Q: A leucine flanked by a methionine and a glycine sits in a loop of the target, an SRPBCC family protein from a Planctomycetaceae bacterium. The site takes in this loop, neighbouring strands and a helical stretch.

The target sequence is: MPSHTVEAVAQISNPPEDVIAYVANAQNRTLYLAPLTSISNVQGESTEVGSSWSWCWSMLGIDFEGVGTCTQYEAGKCYAFKTEGGIESTFTYRVEADGNGSTLTITVDFETPAAVLALPGGEGLLEKLEQSEAETTVQNLKSILDQ

The starting design, an 81-residue minibinder, is: SREAAFKEFLFDANIAARYIFPDDEDLAREFMQFLKDAEARGELKGFRGRRIDFNDPEDAREFLRIIEENLEEFREELRRR

This is the structural model for those sequences.
């Protein structure tokens, strides 16, 4: 399956440790991932690599369910997880110190669904949609964390 | 099961709906609801309760035919409103 990457960046007025701690906390995830309607069945500590959770994601008013798994954690630097059950994706949140705050970079690596490959121009449309979601997410986090 | 196959169909149809209505998210959402309601009434045209293998060109054509037929029904319903 072809894979693609989109990236969004924002400046956050909070230290790197606080940004990563916020993102890594499963209790916060529905607040910054707008289509995510619920998290359940949390297995393990959310910062533990291999910890997992069930998710519910709303797309055009239809709910889809799947599993997320933490793939990377480094306090104050990185939090990453993969999702299965929808568009197979890996979400990576990286921060670097930037003055008294942080530069947050969100990277989404996703595999193109077979149905998209059947549509002329479908890969380009999907990439635009994923880019828009990444930008929305980074702006949501900026809004939340710029106190 | 038919239920499982329909859930996969809805995922694929969601992508198709965004392609059909790229500038009208509300209409795409209405089409998705139309498909869901049609299956609940046993009126989803062409859907046979089986998974589509998009690596099979005949299955891909079947999926697009299901979408086209139900899109036509959806547009006729809109005209009656």
């Amino acid at each position: 399956m072809p894979s693609h990457t989109v990236e969004a960046v924002a400046q956050i007025s909070n230290p790197p440790e606080d940004v990563i701690a916020y993102v890594a906390n499963a209790q916060n995830r529905t607040l910054y991932l707008a289509p995510l309607t619920s998290i359940s069945n949390v297995q393990g500590e959310s910062t533990e690599v291999g910890s997992s959770w069930s998710w519910c994601w709303s797309m055009l008013g239809i709910d889809f369910e799947g599993v997320g798994t933490c793939t990377q954690y480094e306090a104050g630097k990185c939090y990453a997880f993969k999702t299965e059950g929808g568009i197979e994706s890996t979400f990576t949140y990286r921060v670097e110190a930037d003055g008294n705050g942080s530069t947050l970079t969100i990277t989404v690596d996703f595999e193109t669904p077979a149905a998209v490959l059947a549509l002329p121009g479908g890969e380009g449309l999907l990439e635009k949609l994923e880019q828009s979601e990444a930008e929305t997410t980074v702006q949501n986090l900026k809004s939340i964390l710029d106190q | 099961s038919r239920e499982a196959a329909f859930k996969e169909f809805l995922f694929d149809a969601n992508i198709a709906a965004r392609y059909i209505f790229p500038d009208d998210e509300d209409l795409a959402r209405e089409f998705m609801q139309f498909l869901k309601d049609a299956e609940a009434r046993g009126e989803l045209k062409g859907f046979r309760g089986r998974r589509i293998d998009f690596n099979d060109p005949e299955d891909a054509r079947e999926f697009l035919r299901i979408i086209e037929e139900n899109l036509e029904e959806f547009r006729e319903e809109l005209r009656r409103r």

How does it sit?

A: Its first helix lies across the largely nonpolar site, while its second rests against that leucine, the target's Leu60. All structures and binding outcomes here come from computation, not from measurement.

Q: What does a candidate with p.Lys7Pro and p.Ala28Val in the binder do?

A: It is expected to be a weaker binder than the start. Lys7 in the first helix grazes target Phe64, and Ala28 in the second lies against target Leu60. Afterwards no reliable pose emerges. Proline may disrupt the helix or valine may crowd the loop; the two cannot be separated.

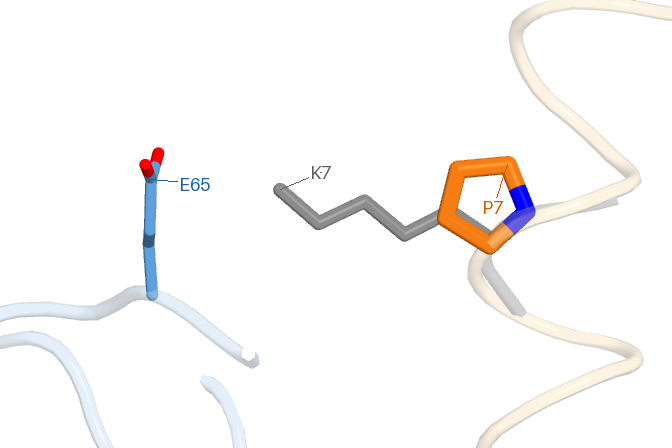
The p.Lys7Pro substitution is overlaid on the earlier pose near target Glu65, with the old side chain gray, the new one orange and target residues blue. Dashes in these pictures mark polar contacts in a single prediction; a bond that most other predictions lack is treated as absent in the text.

Q: What about p.Ile15Pro?

A: That is expected to reduce affinity. Ile15, midway along the first helix, nestles against target Pro113 and Val116, whereas the variant cannot be placed with confidence. Proline lacks the backbone NH a helix needs, so it probably costs both structure and packing.

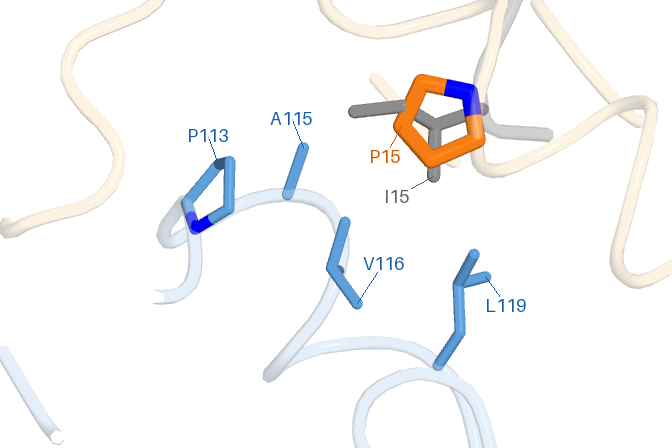
The p.Ile15Pro substitution is shown with target Pro113, Ala115, Val116 and Leu119.

Q: And p.Ala17Ser with p.Tyr19Phe?

A: A weaker binder is expected. In the first helix, Ala17 only brushes target Leu60, but Tyr19 lies against target Leu119, Pro120 and Leu125 and hydrogen-bonds to the Pro120 backbone. The variant's pose is uncertain. Losing the tyrosine hydroxyl is a plausible cause, though serine, a poorer helix former, may contribute.

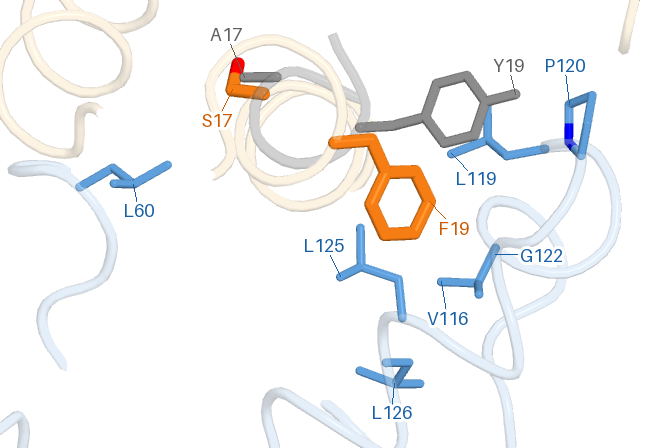
The p.Tyr19Phe and p.Ala17Ser substitutions appear with target residues including Leu60, Leu119, Pro120 and Leu125.

Q: Does p.Arg79Glu change anything?

A: Predicted affinity is essentially unchanged, so the start remains the best design so far. This third-helix position makes no lasting target contact with either charge.

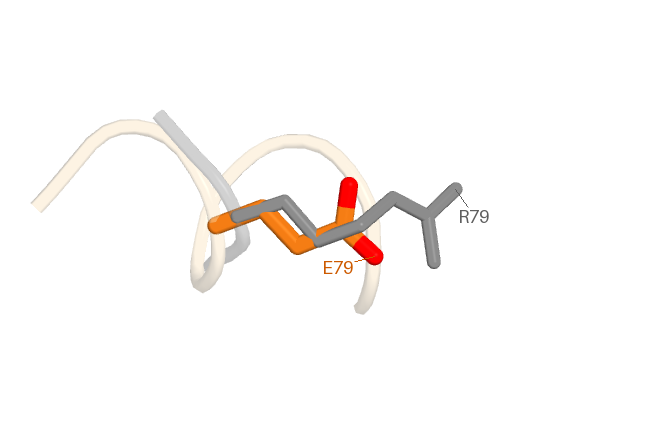
The p.Arg79Glu substitution is shown with no target residue near enough to draw.

Q: How do p.Ala16Val and p.Asn55Asp fare?

A: Together they are expected to enhance affinity, and both are kept. In the first helix, Ala16 hardly reaches target Leu119, while the larger valine settles against it. Loop position 55 stays clear of the target, and binder Phe54 loses contact with target Ala118. The added nonpolar packing may explain the gain, but neither substitution is tested alone.

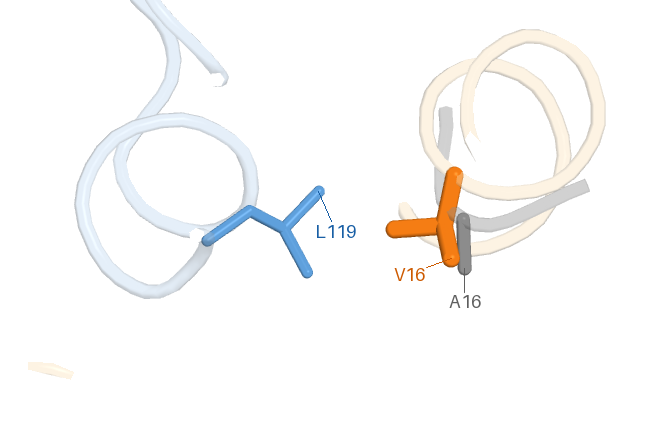
The p.Ala16Val substitution is shown beside target Leu119.

Q: What follows from p.Leu64Ala?

A: Affinity is expected to fall below that of the best design so far. Both residues at this third-helix position just skim target Leu119. Elsewhere, binder Tyr19 stops packing against target Pro120, although binder Arg18, Pro22 and Phe63 gain contacts. Leucine may brace the helices in a useful arrangement.

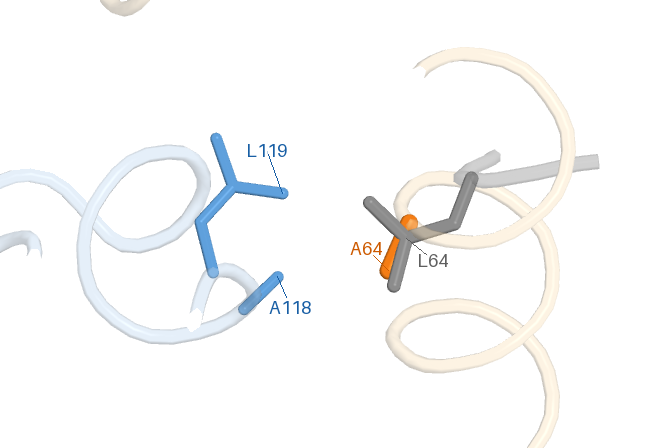
The p.Leu64Ala substitution is shown near target Ala118 and Leu119.

Q: Consider p.Phe6Leu, p.Val16Ala, p.Lys45Arg and p.Glu77Asp together.

A: This candidate is expected to be a much weaker binder, with no dependable pose. Of the original residues, only Val16 holds a target contact, with Leu119. Yet the start docks with alanine there, so the contacts do not explain so large a loss.

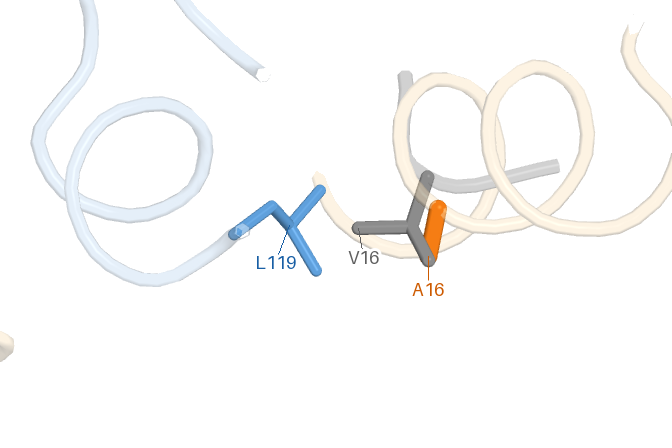
The p.Val16Ala substitution is shown beside target Leu119.

Q: What of p.Tyr19Ala, p.Glu25Ala, p.Ala28Leu and p.Leu64Ser?

A: They are expected to reduce affinity sharply, and the binder's placement becomes doubtful. Tyr19 loses its ring and hydroxyl, Glu25 and Ala28 both change size where the second helix meets target Leu60, and Leu64 turns polar near target Leu119. Any of these could contribute.

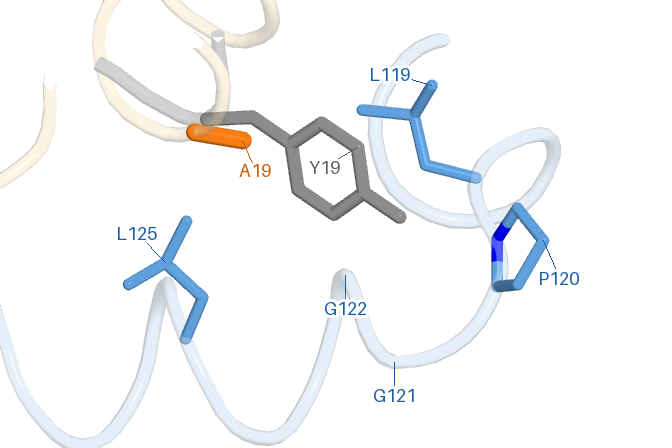
The p.Tyr19Ala substitution is overlaid on the earlier pose near target Leu119, Pro120 and Leu125.

Q: And p.Asp12Phe alone?

A: It is expected to enhance affinity and joins the best design so far. In the first helix, aspartate touches target Ala115; phenylalanine instead lies against target Ile87 and Pro113, a greasy patch that probably suits a ring better than a charge. Binder Phe54 gains backbone hydrogen bonds with target Ala114 and Ala115. Some packing goes, including binder Ile15 against target Pro113 and binder Val16 against target Leu119.

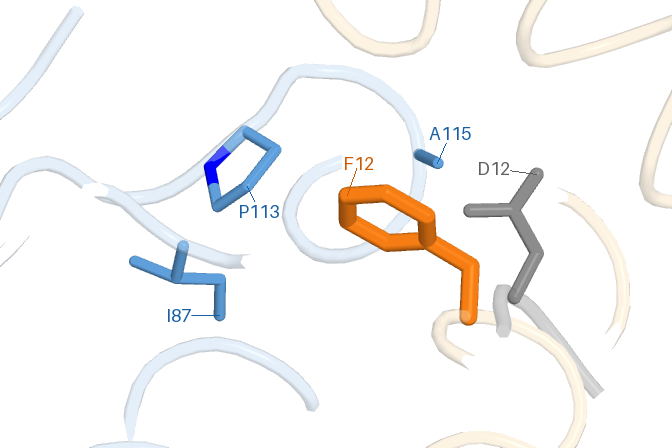
The p.Asp12Phe substitution is shown with target Ile87, Pro113 and Ala115.

Q: What happens with p.Phe11Ile, p.Asn14Leu, p.Ala17Tyr and p.Tyr19Ser?

A: A far weaker binder is expected, and no convincing pose remains. All lie in the first helix. Phe11 gives up the ring covering target Met59, Phe64, Gly86 and Ile87, and Tyr19 the ring by target Pro120. Asn14 loses the amide that can bond to the target's Met59 backbone, while position 17 gains bulk near target Leu60. Removing the rings seems costly, but their share is unknown.

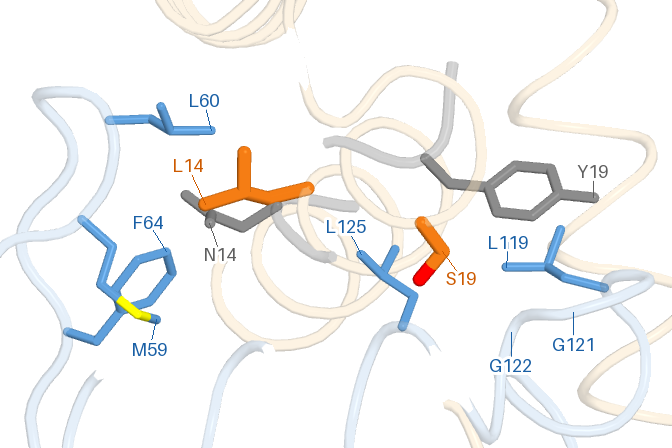
The p.Tyr19Ser and p.Asn14Leu substitutions are overlaid on the earlier pose near target Met59, Leu60, Leu119 and Leu125.

Q: How about p.Ile15Lys with p.Met32Ile?

A: The pair is expected to reduce affinity greatly. Ile15 rests on target Val116, and Met32, in the second helix, on target Leu60 and Ile62; the variant has no trustworthy pose. Lysine may bury a charge, and branched isoleucine may fit less well than flexible methionine.

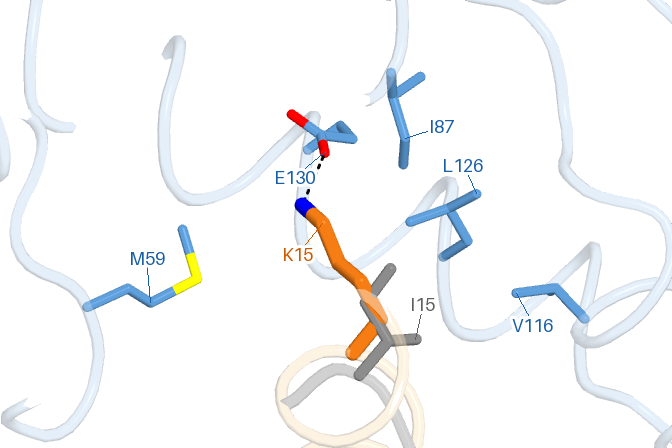
The p.Ile15Lys substitution is shown with target residues including Met59, Ile87 and Val116.

Q: What do p.Leu10Met, p.Arg18Gln, p.Ile52Phe and p.Pro57Met do?

A: This candidate is expected to be a stronger binder, and all four carry forward. In the first helix, position 10 moves from target Phe64 to Ile62, and Gln18 keeps arginine's contacts with target Leu60 and Leu129 without the charge. In the third, Met57 reaches target Ala114 and Ala118, where proline only grazes Ala114. Loop position 52 stays off the target, and binder Phe12 leaves target Ile87. Less charge and more nonpolar coverage may help, but no single substitution can claim the gain.

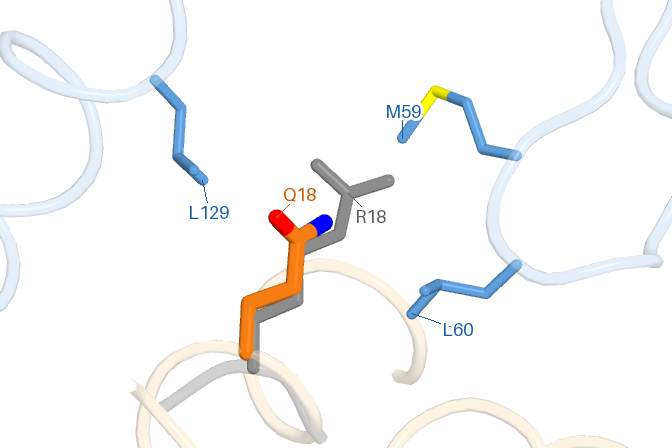
The p.Arg18Gln substitution is shown with target Met59, Leu60 and Leu129.

Q: And p.Met32Glu?

A: A large drop in affinity is expected. Methionine covers target Leu60 and Ile62, while with glutamate the pose cannot be trusted. A carboxylate probably pays heavily for shedding water against these hydrocarbon side chains.

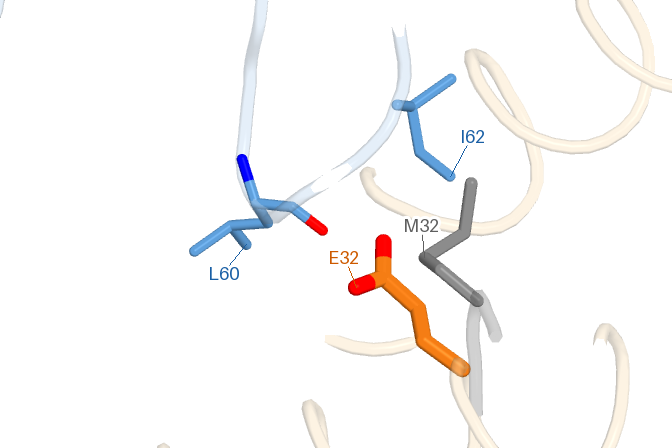
The p.Met32Glu substitution is shown with target Leu60 and Ile62.

Q: What about p.Met10Leu, p.Phe11Tyr, p.Arg29Phe and p.Phe54Tyr?

A: Affinity is expected to stay about level, and none is kept. Binder positions 10 and 54 retain their contacts. Tyr11 packs as phenylalanine does and adds a hydrogen bond to the target's Ile87 backbone. Phe29, in the second helix, adds target Gly61 to Leu60, while binder Glu25 leaves Leu60. Extra contacts need not bring a net gain.

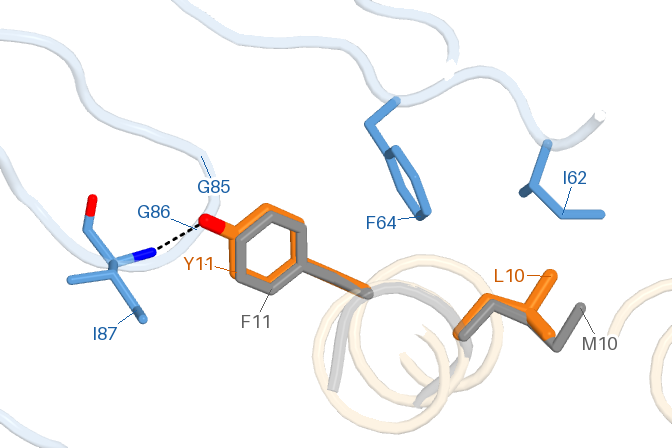
The p.Phe11Tyr and p.Met10Leu substitutions appear with target residues including Ile62, Phe64 and Ile87.

Q: How does p.Asn14Ser fare?

A: It is expected to enhance affinity and is kept. Asn14 hydrogen-bonds to the target's Met59 backbone and presses against Met59, Leu60 and Phe64; serine merely brushes Leu60. Binder Met10 gains target Phe64, and binder Glu25 loses target Leu60. The contacts do not readily explain the gain, though a smaller residue may let the first helix settle better.

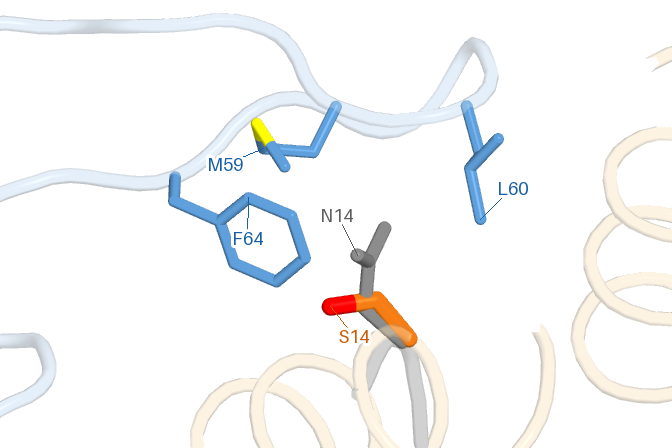
The p.Asn14Ser substitution is shown with target Met59, Leu60 and Phe64.

Q: And p.Ile15Leu?

A: It is expected to be a weaker binder than the best design so far. Isoleucine touches target Ile87 and Val116, leucine only Ile87, and binder Met10 loses target Phe64. Since the two are isomers, shape appears to matter here as well as hydrophobicity.

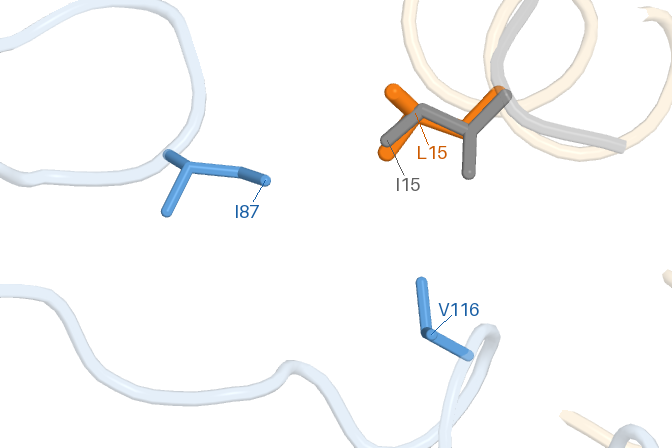
The p.Ile15Leu substitution is shown with target Ile87 and Val116.

Q: Which design is best overall?

A: The one completed by p.Asn14Ser, which also carries p.Leu10Met, p.Asp12Phe, p.Ala16Val, p.Arg18Gln, p.Ile52Phe, p.Asn55Asp and p.Pro57Met. Its interface is confidently modelled, and it is expected to be a far stronger binder than the start.

Its sequence is: SREAAFKEFMFFASIVAQYIFPDDEDLAREFMQFLKDAEARGELKGFRGRRFDFDDMEDAREFLRIIEENLEEFREELRRR

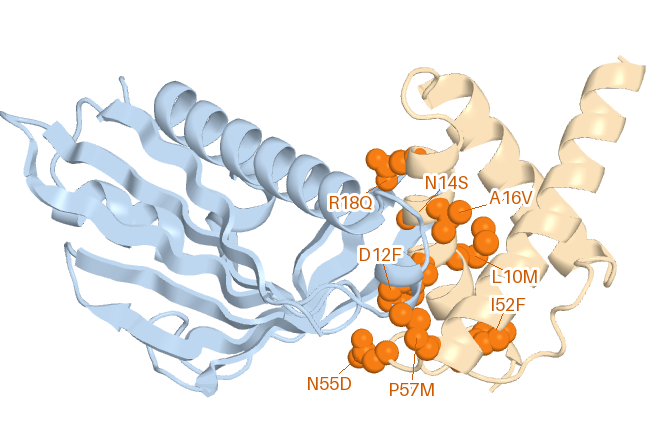
The final complex shows the target in pale blue, the binder in pale orange and side chains that differ from the start as orange spheres.

Q: What does this target want from a binder?

A: The predictions favor a largely nonpolar first helix: an aromatic ring at 11 over target Phe64 and Ile87, phenylalanine at 12 against target Pro113, isoleucine at 15 against target Val116, and small serine at 14. They support keeping Tyr19 for its packing and its bond to the target's Pro120 backbone, although it is never changed alone.

Beyond that helix, they favor Met32 over target Leu60 and Ile62, and Leu64 near target Leu119. Binder Phe54 and Met57 cover the target helix around Ala114 to Ala118, though their individual worth is unresolved. The predictions argue against proline within the first helix, charge on the nonpolar patches and trimming away the aromatic rings, and they do not reward every hydrogen bond.